Engineer: The target is a bacterial chemotaxis phosphatase CheX-like domain-containing protein.

Target sequence: MALEWEQTLKDVISEVLETMFFAMVEFGESGGRELPFEYESEIHLLNHKGRICISLRVSEEFARMITANFLGVEENQVDDDDLKDSLKELANMVGGGYHALKNDAEWRLGIPGVWRIGPEYMSMNQCVPPLDFAFFGEPAGSAVLNYVPGRVEDREIIPN

Starting nanobody, numbered sequentially along the chain: EVQLVESGGGVVQPGGSLRLSCAASGSISDNATPAWYRQAPGKQRELVALIPPNGNTKSADSVKGRFTISRVNAKDTVYLQMNSLRPEDTALYYCYMFEILLLDVEEYWGQGTLVTVSS

The two are predicted to dock like this:
Amino acid sequence: MALEWEQTLKDVISEVLETMFFAMVEFGESGGRELPFEYESEIHLLNHKGRICISLRVSEEFARMITANFLGVEENQVDDDDLKDSLKELANMVGGGYHALKNDAEWRLGIPGVWRIGPEYMSMNQCVPPLDFAFFGEPAGSAVLNYVPGRVEDREIIPN
Amino acid sequence: EVQLVESGGGVVQPGGSLRLSCAASGSISDNATPAWYRQAPGKQRELVALIPPNGNTKSADSVKGRFTISRVNAKDTVYLQMNSLRPEDTALYYCYMFEILLLDVEEYWGQGTLVTVSS
């Protein structure tokens, strides 16, 4: 049962990366090497009890390549704003894909965020084992699905 | 269906130690994430520490280095070792756990155990 969400998230990420960013990735096998990830994007699914957080960490190299693919430009033409906007769209599409599977009016898709991260950055994304993925055998990124109880925003919702 | 029962709370002097225990009424899934939350009077409930299935714990900055969460899989028991206690650690401590499922999130709260740090 827990494995269904894991495989589902992998499938959504693969589909979005392949169809919208023209990148095919492989989960779980990185050859044992780790590269620093320099960006994190995040999207939330919210309900009355809390929020599901989907976080995607990617290397700058992978982010630049998929952004160039997404925009139809050369990598050296990608600036930081382009890269961040592209990573927000990636998070939005992944969140949207996962949200559609829930098909539940109680869950709402939030607004994606993105930021640059350093090597000392730690987040709540350690609540569930990360789903590491590689591009042509090189580590490209990592996805985490997390849950935070309680509301971040007080939104009025019709009582039970 | 699963009930969480905390124990180990009490009154302790500053600098002292306590070990909180949380027992589940049934088997805890290997994929669940246990955690401890606390709520001081007049404050919002805050995360203290959690231990995800991969064992890589996370603690609030205010307790980092002083509190340690652990899990004993064979006993379905979660612990919070609290060292170098300070008056600001006075709070009602709640055991919590959750598991993300494809279609929902299962979560459980304990009723809490009181920790009072005072001279």

Analyst: All structures here are computed, and every effect on binding comes from a calculation on the modelled interface rather than from an experiment.

Engineer: What does P53V, in the binder's CDR2, do?

Analyst: Predicted binding is essentially unchanged. Pro53 has no stable contact with the target, and valine only grazes the target's Leu3 and Pro129. Meanwhile, contact with Pro129 passes from the binder's Asn54 to its Pro52. This looks like an even exchange at the edge of the interface, and the starting design remains the baseline.

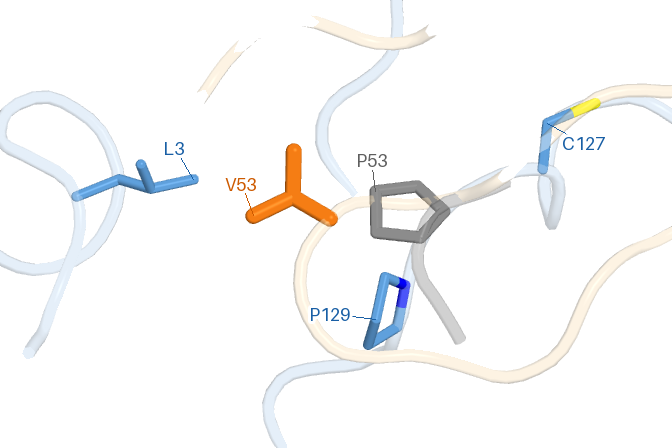
P53V near the target's Leu3, Cys127 and Pro129, with the old side chain in gray, the new one in orange and target residues in blue. Here and below, any dashes link polar atoms that lie close in one sampled model; the text goes by what most predictions agree on, which may be fewer bonds.

Engineer: And V105L, in CDR3?

Analyst: Predicted binding is much weaker. Val105 rests against a hydrophobic patch formed by the target's Ile52, Trp107 and Tyr147. With leucine, no reliable binding arrangement emerges, so there are no new contacts to interpret. Leucine is longer and branches farther from the backbone, which may fit this patch poorly. Valine stays.

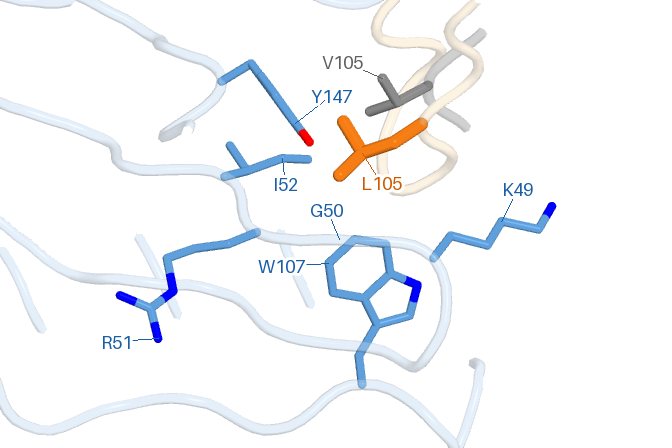
V105L with the target's Ile52, Trp107 and Tyr147.

Engineer: How does a variant with L50M in CDR2, plus I100L and L102E in CDR3, compare?

Analyst: Predicted affinity decreases, so it is set aside. Met50 touches the target's Cys127 just as leucine does. Ile100 lies against the target's Trp5, Leu145, Asn146 and Tyr147 and makes a backbone hydrogen bond with Trp5, whereas Leu100 keeps only Leu145.

The binder's Leu102 touches the target's helical Glu4 and Thr8. Glutamate loses Thr8, trades a backbone hydrogen bond with the target's Lys102 for one with its Tyr98, and puts a negative charge beside Glu4. The binder's Val105 also loses the target's Ile52, and its Glu107 loses Tyr147. Repulsion and looser packing are both plausible causes, but the mutations cannot be judged separately.

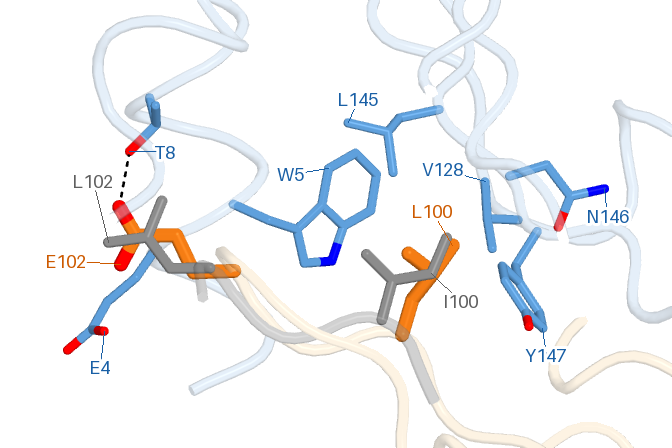
I100L and L102E among the target's Glu4, Trp5, Thr8, Leu145 and Tyr147.

Engineer: What about P52M in CDR2, with V105I and E107R in CDR3?

Analyst: The modelled interface deteriorates, and the binder's placement becomes uncertain. In the baseline, its Pro52 meets the target's Cys127, Val105 occupies the hydrophobic patch, and Glu107 lies against the target's Tyr147 and hydrogen bonds to it. Reversing that residue's charge could be disruptive, as could a long methionine at 52, but no mutation is isolated. None is kept.

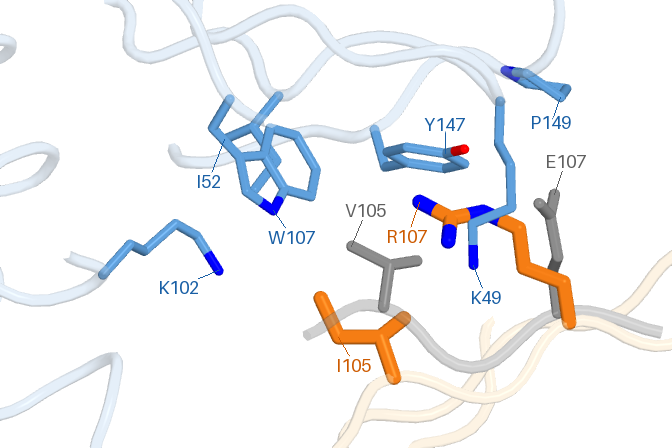
E107R and V105I, laid onto the baseline's pose, near the target's Ile52, Trp107 and Tyr147.

Engineer: Next come I100H, L102G and V105I, all in CDR3.

Analyst: Predicted binding is stronger, and this variant becomes the baseline. Each mutated position actually touches less of the target. His100 keeps only the packing against Trp5, Gly102 just brushes Glu4 and Trp5, and Ile105 holds the target's Ile52 and Tyr147 but not its Trp107.

However, the binder shifts, and its unmutated Leu103 gains contact with the target's Glu4, Trp5 and Thr8. Glycine's flexibility may let the loop seat that leucine against the helix, though the credit belongs to the mutations as a group.

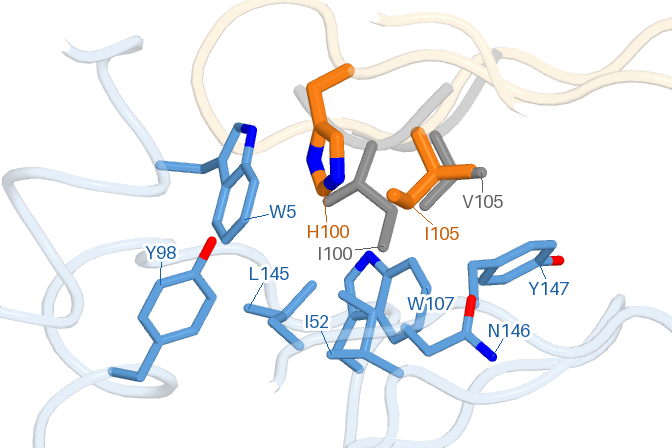
I100H and V105I with the target's Trp5, Ile52, Trp107 and Tyr147.

Engineer: What happens with L50E in CDR2, and F98Y and L103I in CDR3?

Analyst: There is no appreciable change in predicted affinity, and the baseline stands. Glu50 gives up leucine's contact with the target's Cys127. The binder's new Tyr98 preserves phenylalanine's packing against the target's Tyr147 and adds a hydrogen bond to its backbone.

Leu103 nestles among the target's helical Glu4, Trp5, Thr8, Tyr98, Leu101 and Lys102. Isoleucine keeps the backbone hydrogen bond with Lys102 but no longer reaches the target's Tyr98 or Leu101. The added hydrogen bond may offset the lost packing, or each effect may simply be small.

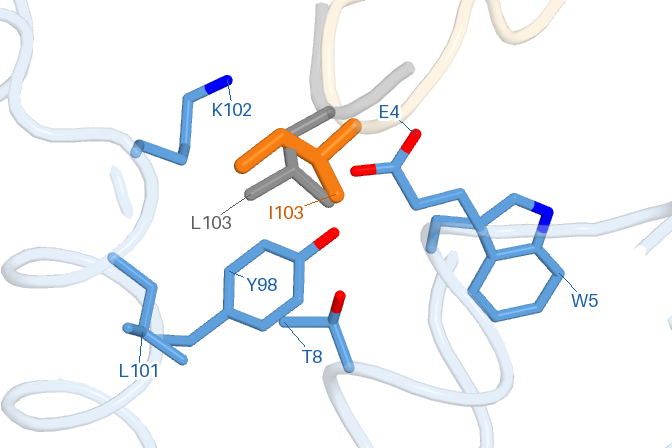
L103I among the target's Glu4, Trp5, Thr8, Tyr98, Leu101 and Lys102.

Engineer: How do Y96P and I105V, both in CDR3, fare?

Analyst: Predicted binding is sharply reduced, and neither is retained. The binder shifts, yet Pro96 still touches the target's Pro149, and Val105 still meets its Ile52 and Tyr147, so the contacts alone don't explain the drop. Proline lacks tyrosine's broad ring and a backbone amide hydrogen, so it could disturb the strand leading into CDR3. The smaller valine may contribute too.

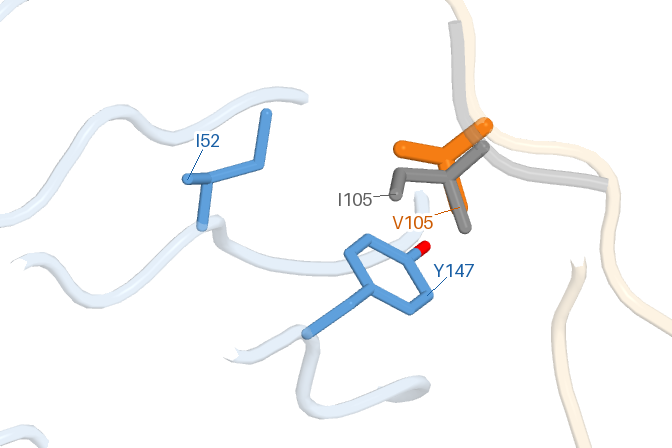
I105V beside the target's Ile52 and Tyr147.

Engineer: And I105L by itself?

Analyst: Predicted affinity decreases. Leucine keeps isoleucine's contacts with the target's Ile52 and Tyr147 and even adds its Trp107, so touching more residues is no guarantee of a better fit. Leucine has now fallen short of both valine and isoleucine here, which suggests the site prefers a side chain branched at the beta carbon, next to the backbone. Ile105 stays.

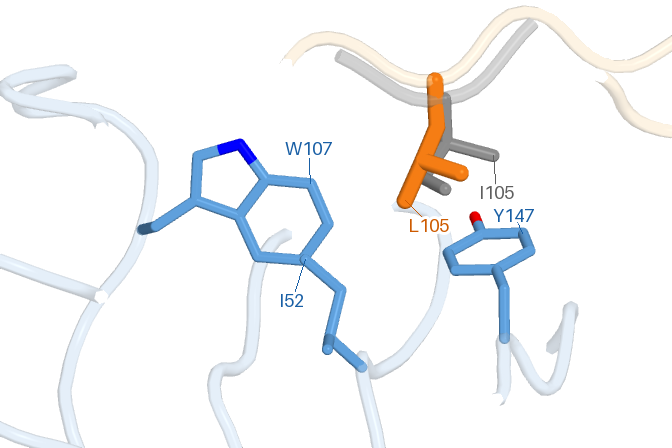
I105L against the target's Ile52, Trp107 and Tyr147.

Engineer: What comes of N56T in CDR2 together with H100I in CDR3?

Analyst: This pair weakens predicted binding and is dropped. Neither asparagine nor threonine at 56 holds a steady contact, and both histidine and isoleucine at 100 lie against the target's Trp5. Histidine's flat ring may suit the tryptophan better, but the contacts show no difference, and an indirect effect of N56T remains possible.

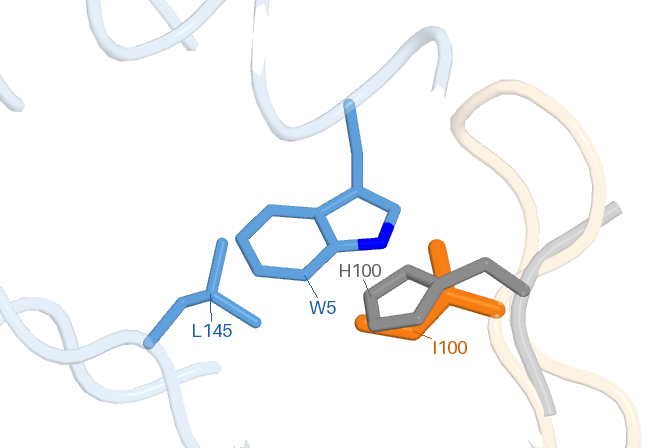
H100I near the target's Trp5 and Leu145.

Engineer: What is the effect of F98L, in CDR3?

Analyst: The modelled interface deteriorates severely. The binder's Phe98 sits against the target's Tyr147, and with leucine the complex has no dependable pose. Since the variant carrying tyrosine here held level, the likely requirement is an aromatic ring, whose broad face leucine cannot supply. The baseline keeps Phe98.

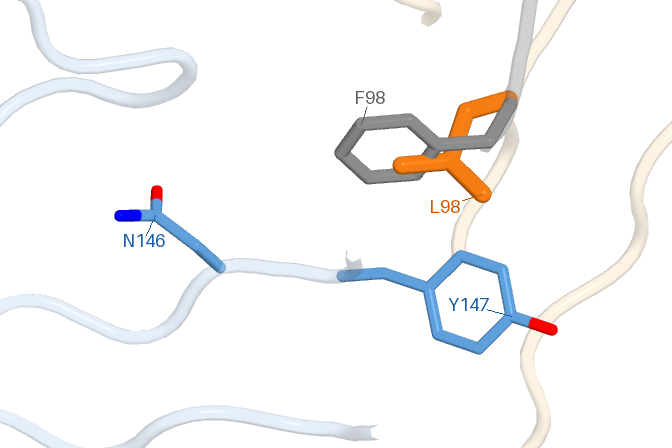
F98L beside the target's Asn146 and Tyr147.

Engineer: How about N54G in CDR2 with E107G in CDR3?

Analyst: Predicted affinity falls steeply, so the baseline is unchanged. The binder's Asn54 touches the target's Pro129, and its Glu107 leans on Tyr147. Glycine removes both side chains and loosens both loops, and the variant cannot be placed on the target with confidence. This result alone cannot tell which loss matters.

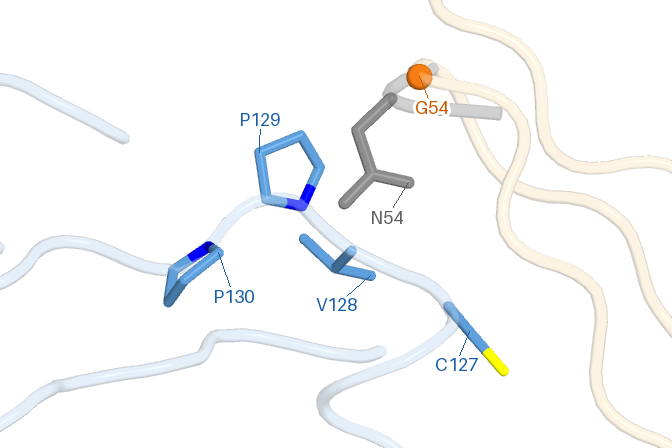
N54G near the target's Cys127, Val128, Pro129 and Pro130.

Engineer: What do P52A and K58N, both in CDR2, do?

Analyst: Predicted binding is improved, making this the new baseline. The binder shifts, and Ala52 touches the target's Pro129 as well as the Cys127 that proline contacts. Asn58 keeps lysine's contacts with the target's Met124 and Cys127. This target loop is largely nonpolar, so compact, uncharged side chains may settle against it more easily. Either mutation, or both, could be responsible.

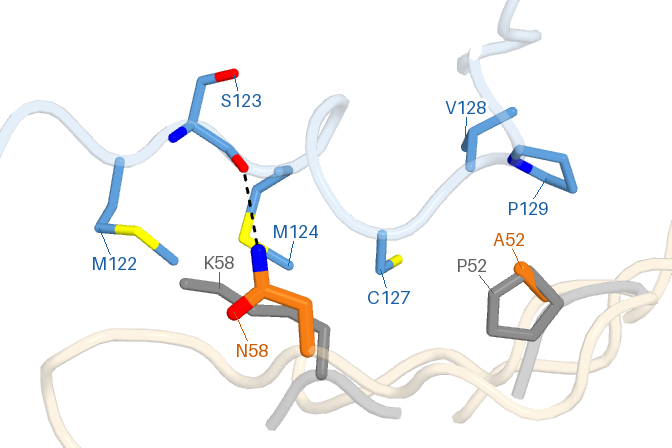
K58N and P52A along the target's Met124, Cys127 and Pro129.

Engineer: And N54V, in the same binder loop?

Analyst: Predicted binding is weaker, and valine is not adopted. It touches the target's Pro129 just as asparagine does, so the contacts offer no explanation. The cause may lie in the backbone, since asparagine tolerates turn conformations that beta-branched valine resists.

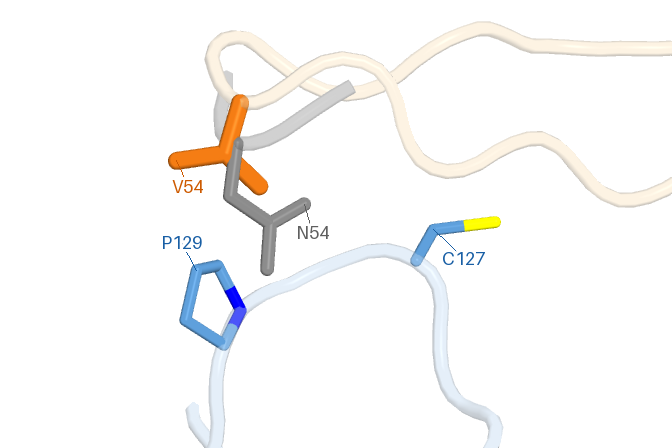
N54V near the target's Cys127 and Pro129.

Engineer: Now T57P in CDR2, with Y96A in CDR3?

Analyst: Predicted affinity decreases greatly, and both are discarded. Thr57 only skims the target's Cys127, and proline loses that contact. Ala96 loses tyrosine's hold on the target's Pro149. The binder shifts, its Phe98 picks up Pro149, and its Asn31 in CDR1 leaves the target's Leu3.

Aromatic rings stack well on proline, and both variants lacking Tyr96 fare very poorly. That points to the ring's importance, although each carries another mutation, and Pro57 could itself distort CDR2.

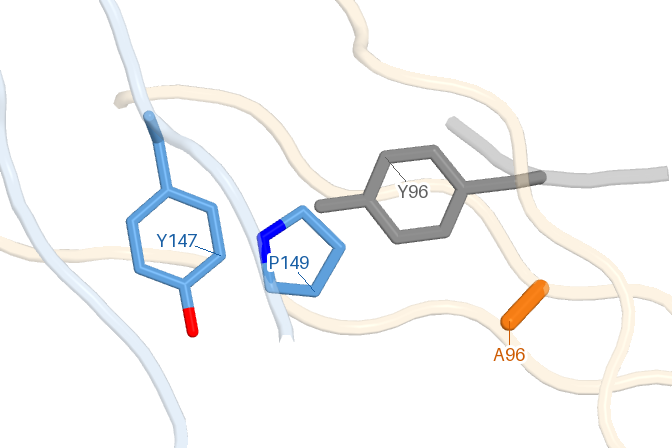
Y96A near the target's Tyr147 and Pro149.

Engineer: What does N54G do alone on this baseline?

Analyst: Predicted affinity increases, and the mutation is carried forward. Glycine gives up asparagine's contact with the target's Pro129, and the binder's Leu50 loses Cys127, so the gain is not explained by contacts. Glycine ranks above asparagine, and asparagine above valine, which fits a turn that benefits from backbone freedom. The result also casts suspicion on E107G in the earlier double mutant, though CDR2 has changed since then.

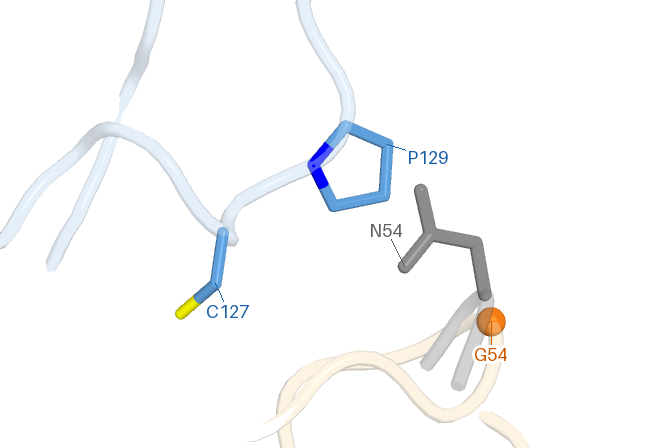
N54G beside the target's Cys127 and Pro129.

Engineer: Which design is best overall?

Analyst: This last variant, whose predicted binding is much stronger than the starting design's and whose interface is modelled with confidence. It carries P52A, N54G, K58N, I100H, L102G and V105I.

Final sequence: EVQLVESGGGVVQPGGSLRLSCAASGSISDNATPAWYRQAPGKQRELVALIAPGGNTNSADSVKGRFTISRVNAKDTVYLQMNSLRPEDTALYYCYMFEHLGLDIEEYWGQGTLVTVSS

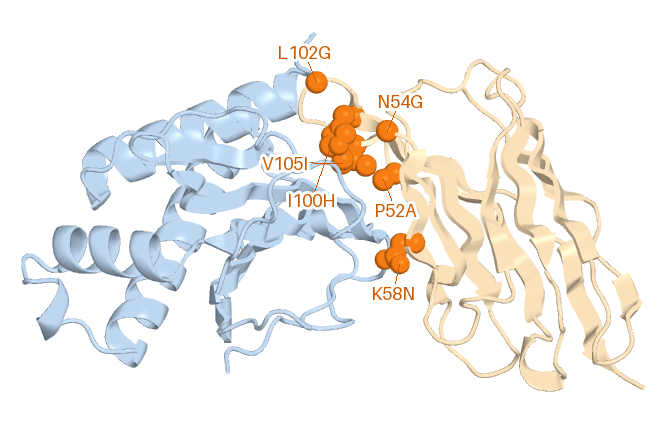
The whole final complex, with the target in pale blue, the binder in pale orange and the side chains that differ from the start as orange spheres.

Engineer: So what does this target want from a binder?

Analyst: The predictions favor aromatic and hydrophobic cover over the target's strand residues. Its Tyr147 is met by an aromatic ring at binder position 98, a beta-branched residue at 105 and the hydrogen-bonding Glu107, with the binder's Ile105 also reaching the target's Ile52. The target's Pro149 is covered by the binder's Tyr96 and the framework's Tyr37 and Trp109.

At the target's helices, the favored arrangement has His100 against the target's Trp5 and a flexible Gly102 preceding a well-seated Leu103. The binder's Asp104 forms a salt bridge with the target's Lys102, though it also lies near the target's like-charged Asp104. In CDR2, the predictions favor compact, neutral residues facing the target's Cys127, namely Ala52, Asn56 and Asn58, along with glycine at 54.

The clearest things to avoid are leucine at binder positions 98 or 105 and valine at 54. With less certainty, because those mutations come in combinations, the predictions also argue against replacing the binder's Tyr96 or Glu107, or placing a negative charge beside the target's Glu4.